User: A methionine on this target, a thioesterase domain-containing protein from Actinomadura, sits among several side chains of an 83-residue minibinder. How do the two proteins fit together?

Target: MKTHLNQVRPRPGRSAGRMYKREGVTMQAQPPPAALCRIRVKPRHCDTQGMVHAIRYYEFFEDGFLEWLDWFAGGYAKIRADGVDLVVRANGCDYRGSARLDDTLAVEIAPTHAGRSSLSMSFTVRRGGEDGIIAIGYATYVAVADDGAVELPGRVRQMVGHLA

Starting binder: MKRYEGPMYIGKYDVEAEIDVYAEDGKLVFDVVALADEEVYEEIDDEEDEEYLMASFVQFAYSTAKEHGIEVPPDAEVIGRLQ

Expert: That is target Met27, surrounded by binder Phe30, Ala61, Tyr62, Val72 and Val78. The binder's fourth strand pairs with the target backbone between Tyr20 and Met27, while its second helix reaches toward target Trp71 and Met159. All structures here are computed, as is every verdict on whether a mutation strengthens, weakens or maintains binding. Each variant is compared with its parent, the best design up to that point.

User: What happens with Glu42 to Leu plus Val78 to Trp?

Expert: Glu42, in the first helix, has no steady target contact. Val78, in the fourth strand, pairs its backbone with target Val25 and touches Met27. Predicted binding is greatly reduced, and no reliable complex emerges. Tryptophan may crowd the methionine, though either mutation could be responsible.

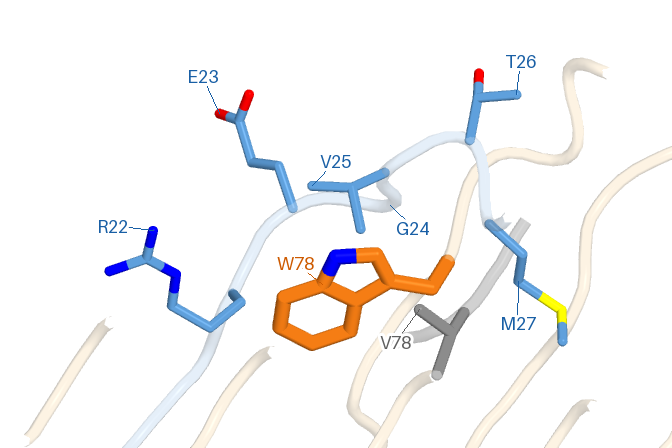
Val78 to Trp, overlaid on the parent's pose near target Val25 and Met27, with the old side chain gray, the new one orange and target residues blue. These views use one predicted model apiece and draw its polar contacts as dashes; the discussion ignores those that don't recur across predictions.

User: And Glu38 to Val?

Expert: This first-helix glutamate makes no lasting contact with the target. The mutation is predicted to be very damaging, leaving the binder's placement uncertain. Contacts do not explain this, but valine removes a negative charge near an arginine-rich target segment and favors helices less.

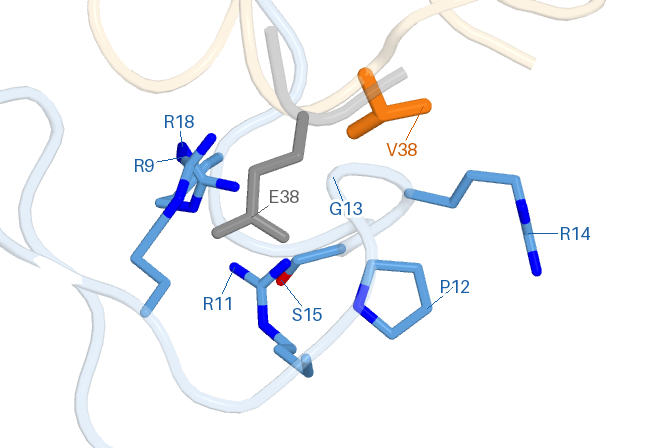
Glu38 to Val, overlaid on the parent's pose near target Arg11, Arg14 and Arg18.

User: What about Glu48 to Ala?

Expert: Glu48 lies in the loop between the helices, without a steady partner. Predicted binding is sharply reduced, with no dependable pose. No lost contact accounts for it; the charge or the loop's shape may matter.

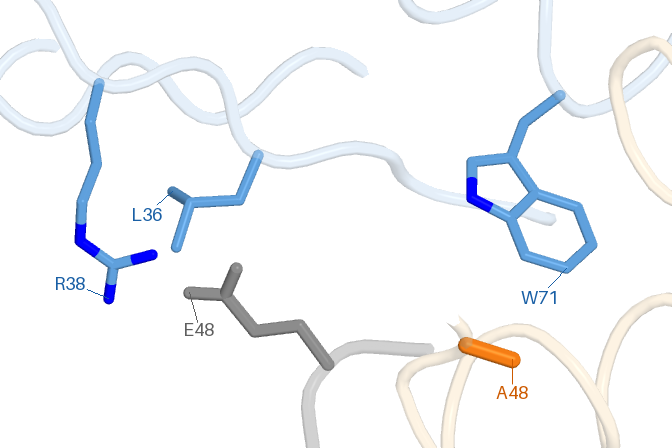
Glu48 to Ala, overlaid on the parent's pose near target Leu36, Arg38 and Trp71.

User: How does Met54 to Ile fare?

Expert: Met54, in the second helix, rests against target Arg22 and Val25. The mutation is predicted to be advantageous and joins the parent. Isoleucine keeps Arg22 but leaves Val25, and as the binder shifts, its Tyr41 loses target Arg18. A shorter, stiffer hydrophobic side chain may fit better, although the contacts show no obvious gain.

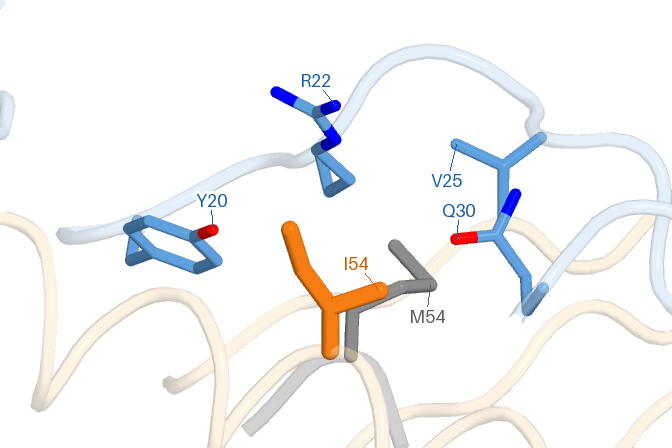
Met54 to Ile, with target Tyr20, Arg22, Val25 and Gln30.

User: And Phe30 to Ile?

Expert: Phe30 extends from the third strand to target Met27. Predicted binding is much reduced, and the model finds no convincing arrangement. Aromatic rings sit well against methionine sulfur, so the smaller isoleucine probably leaves that pocket incomplete.

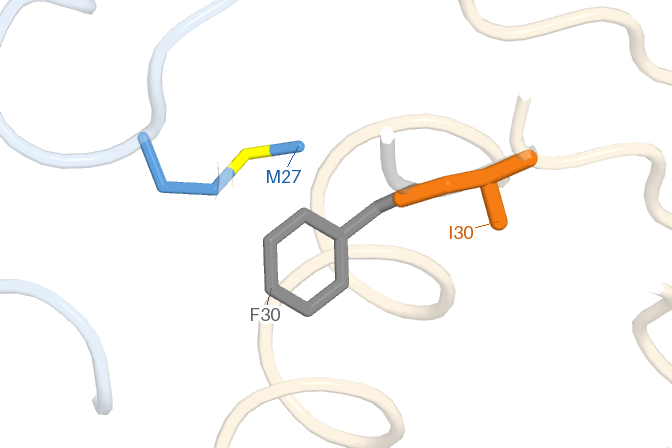
Phe30 to Ile, beside target Met27.

User: What of Ala76 to Gly with Arg81 to Lys?

Expert: Ala76, in the loop before the fourth strand, forms a backbone hydrogen bond with target Met27. Arg81, on that strand, lies against the similarly charged target Lys21. The pair is predicted to be highly damaging, with no trustworthy pose. Glycine may loosen the backbone, and lysine keeps the like charge, but their effects cannot be separated.

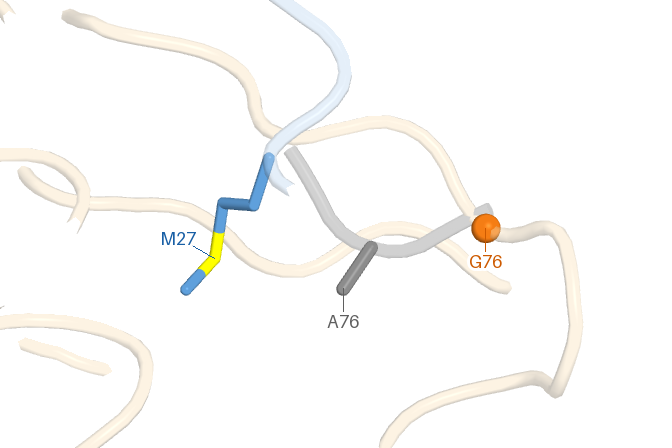
Ala76 to Gly, overlaid on the parent's pose beside target Met27.

User: How about Glu47 to His with Glu51 to Pro?

Expert: Glu47 ends the first helix and Glu51 lies near the start of the second; neither touches the target steadily. Predicted binding is improved, and both mutations carry forward. The new residues also lack steady contacts, but the binder moves: its Glu50 forms a salt bridge with target Arg22, while its Tyr52 loses a hydrogen bond to the backbone of target Leu36. Proline suits a helix's first turn and may stiffen this junction, though neither mutation can be credited alone.

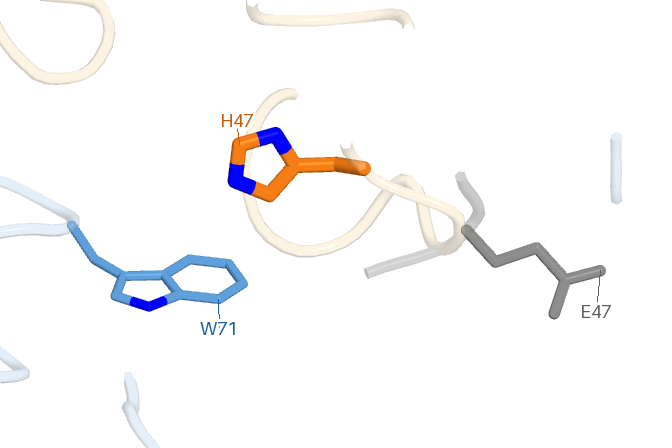
Glu47 to His near target Trp71, with the parent overlaid on the new pose.

User: What do Tyr41 to Lys and Gln59 to Leu do together?

Expert: In the parent, first-helix Tyr41 touches target Arg14 and Arg18. Second-helix Gln59 contacts target Pro33, Met159 and His162, hydrogen bonding to the His162 side chain and the backbone of Gly161 and His162. Predicted binding is severely reduced, and no clear pose remains. Leucine cannot make those bonds, and lysine brings positive charge toward arginines; either could be the cause.

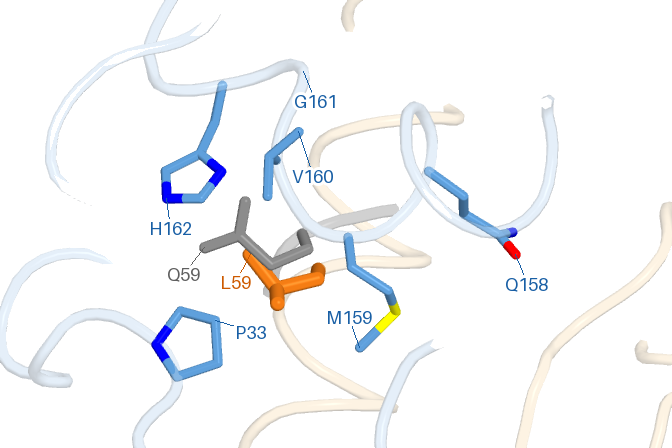
Gln59 to Leu, with target Pro33, Met159, Gly161 and His162.

User: And Leu53 to Glu?

Expert: Leu53, in the second helix, leans on target Tyr20. This mutation is predicted to be strongly damaging, and the complex becomes uncertain. Replacing a hydrophobic contact with a charge that prefers water is the likely cost.

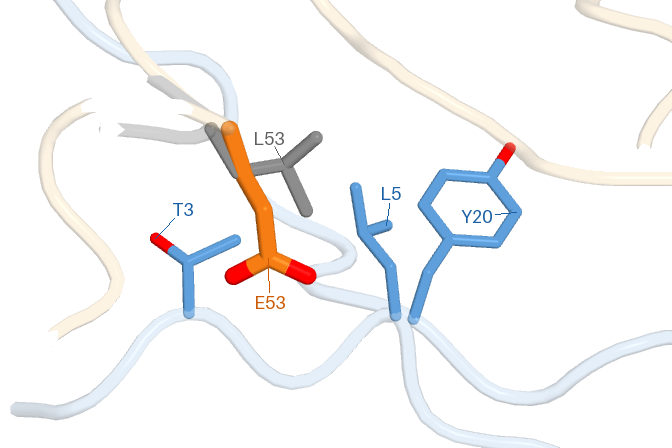
Leu53 to Glu, with target Thr3, Leu5 and Tyr20.

User: What about Ile79 to Tyr?

Expert: Ile79, in the fourth strand, only grazes target Lys21, Arg22 and Gly24. Predicted binding is heavily reduced, without a reliable pose. Such light contacts explain little, but the larger ring might disturb the strand pairing.

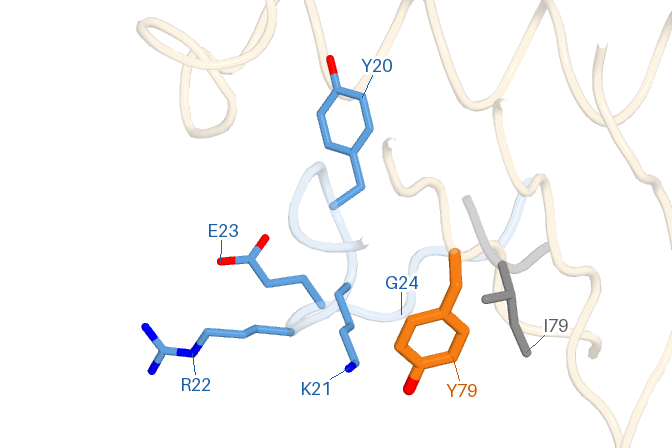
Ile79 to Tyr, with target Lys21, Arg22 and Gly24.

User: How does Ser56 to Leu do?

Expert: Ser56, in the second helix, just brushes target Met159. Predicted binding is improved, so this variant becomes the parent. Leucine now packs against Met159, plausibly filling hydrophobic space that serine leaves open. In the adjusted pose, binder Gly11 hydrogen bonds to target Arg155 and binder His47 to the backbone of target Trp71, while binder Ala55 leaves target Pro33.

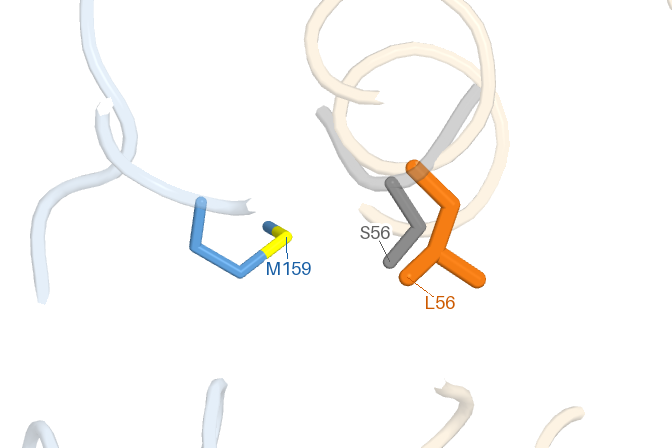
Ser56 to Leu, beside target Met159.

User: And Leu82 to Tyr?

Expert: Leu82, at the end of the fourth strand, now makes only glancing contact with target Arg18, Met19 and Tyr20. The mutation is predicted to be very damaging, and the binder has no clear placement. The ring may be too bulky here, though the contacts do not settle it.

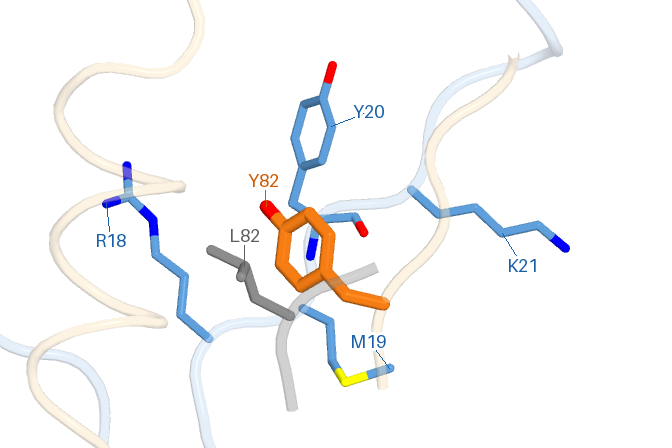
Leu82 to Tyr, overlaid on the parent's pose near target Arg18, Met19 and Tyr20.

User: What happens with Val78 to His?

Expert: Val78 still pairs with target Val25 and touches Met27. Predicted binding is greatly reduced. Histidine keeps both interactions and also packs against Val25, but the binder shifts. Its Gly11 trades target Arg155 for Trp71, and its His47 loses the bond to Trp71, among other changes. Together with the tryptophan variant, this suggests that a compact aliphatic side chain fits better than a ring.

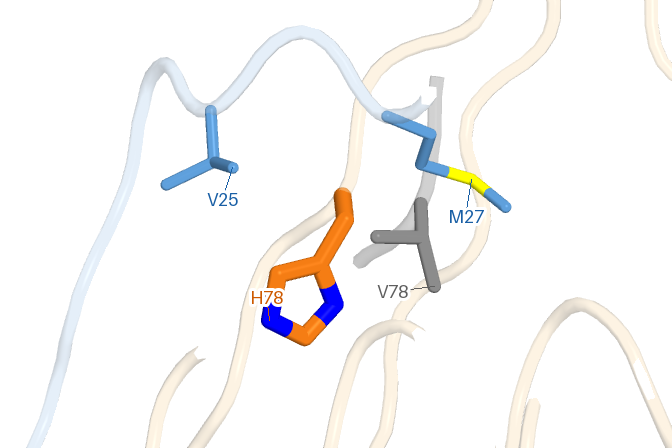
Val78 to His, with target Val25 and Met27.

User: And Glu38 to Asn?

Expert: Glu38 still has no steady target partner. The mutation is predicted to be highly damaging, with no credible pose. Polar asparagine and hydrophobic valine both lack glutamate's charge and favor helices less, so long-range attraction or helix stability could explain both results.

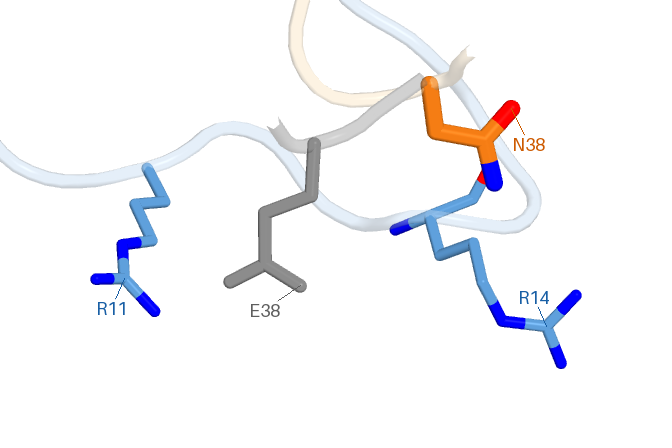
Glu38 to Asn, overlaid on the parent's pose near target Arg11 and Arg14.

User: What about Asp14 to Glu?

Expert: Asp14, in the second strand, forms a salt bridge with target Arg155. Predicted binding is much reduced. Glutamate finds no steady partner, and the displaced binder loses hydrogen bonds from its Gly11, His47 and Gln59, although its Tyr41 and Ala55 gain contacts. Since the charge is the same, the extra length probably spoils the geometry.

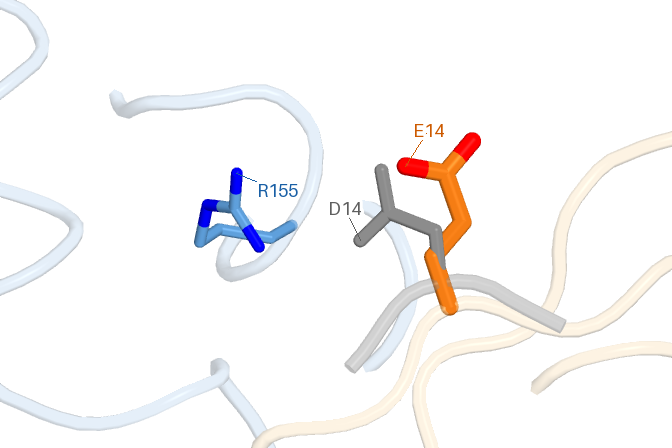
Asp14 to Glu, beside target Arg155.

User: How do Asp45 to Met and Glu77 to Gln fare?

Expert: First-helix Asp45 touches target Arg9 and forms a salt bridge with Arg18, while fourth-strand Glu77 rests on target Val25. Together the mutations are predicted to be strongly damaging. Methionine contacts target Tyr20 instead, glutamine hydrogen bonds to target Thr26, and binder His47 comes away from target Trp71. Losing negative charge against this basic surface may outweigh the new contacts, but each mutation's share is unknown.

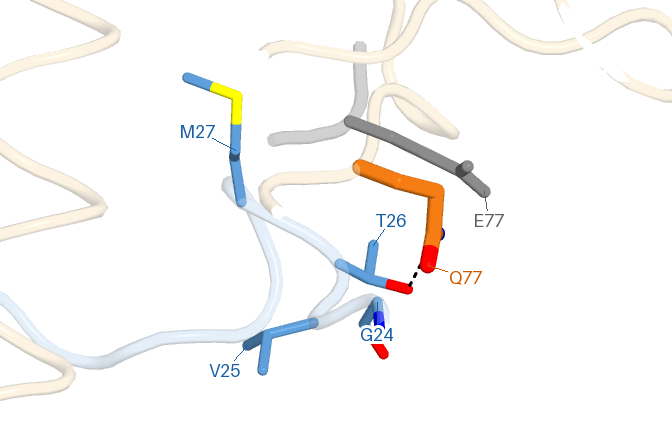
Glu77 to Gln, with target Val25, Thr26 and Met27.

User: And Gln59 to Pro?

Expert: Gln59 retains its hydrogen bonds to target Gly161 and His162 and its contacts with Pro33 and Met159. Predicted binding is sharply reduced, and no dependable complex forms. Like leucine, proline cannot supply those bonds, and in mid-helix it probably distorts the backbone too.

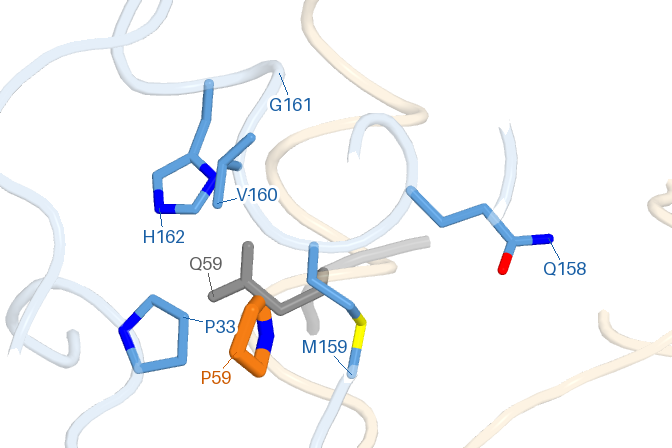
Gln59 to Pro, with target Pro33, Met159, Gly161 and His162.

User: What about Val58 to Leu with Tyr62 to Gln?

Expert: Both lie in the second helix. Val58 touches target Met27 and Gln30, and Tyr62 touches target Met27, Gly161 and His162. The combination is predicted to be very damaging. Leucine keeps only Gln30 and glutamine only Met27. The binder shifts, gaining contacts with target Lys78 and Arg18 but losing the hydrogen bonds from its Gly11 and His47. A poorer enclosure of Met27 is a plausible cause, to which either mutation could contribute.

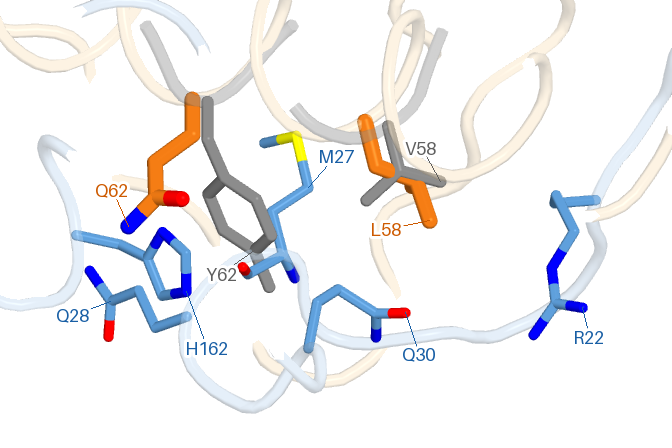
Val58 to Leu and Tyr62 to Gln near target Met27, Gln30 and His162, with the parent overlaid on the new pose.

User: Which design comes out best overall?

Expert: The one carrying Glu47 to His, Glu51 to Pro, Met54 to Ile and Ser56 to Leu. Its predicted binding is greatly improved over the start, and its interface is modelled with confidence.

Final binder: MKRYEGPMYIGKYDVEAEIDVYAEDGKLVFDVVALADEEVYEEIDDHEDEPYLIALFVQFAYSTAKEHGIEVPPDAEVIGRLQ

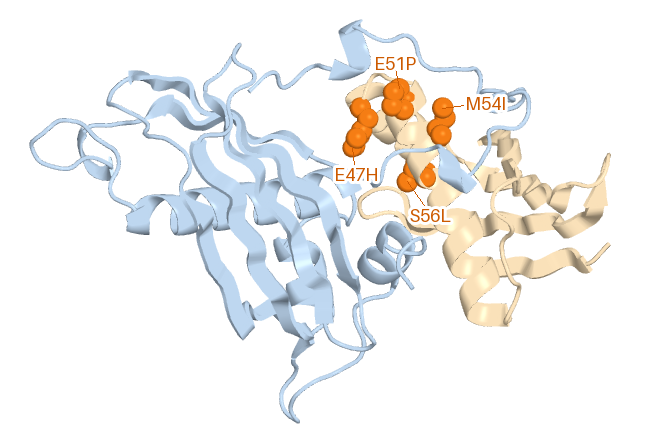
The whole final complex, with the target pale blue, the binder pale orange and side chains that differ from the start as orange spheres.

User: So what does this target want from a binder?

Expert: The predictions favor a snug hydrophobic pocket around target Met27, with aromatic binder Phe30 and Tyr62 and compact Val58, Ala61, Val72 and Val78. Beside it, the backbones of binder Ala76 and Val78 pair with target Met27 and Val25.

Along the binder's second helix, they favor leucine at 53, isoleucine at 54 against target Arg22, leucine at 56 against target Met159, and glutamine at 59 to hydrogen bond with target Gly161 and His162. Binder His47, which ends up against target Trp71, is supported only together with Pro51.

Acidic side chains suit the target's arginines. In the final model, binder Asp14 pairs with target Arg155, Asp45 with Arg18, Glu48 with Arg9 and Glu50 with Arg22.

The predictions argue against rings at binder positions 78, 79 and 82, a negative charge at 53, proline at 59, lengthening Asp14 and giving up the ring of Phe30. They also favor keeping binder Glu38, a reminder that a residue without steady target contacts is not necessarily free to change.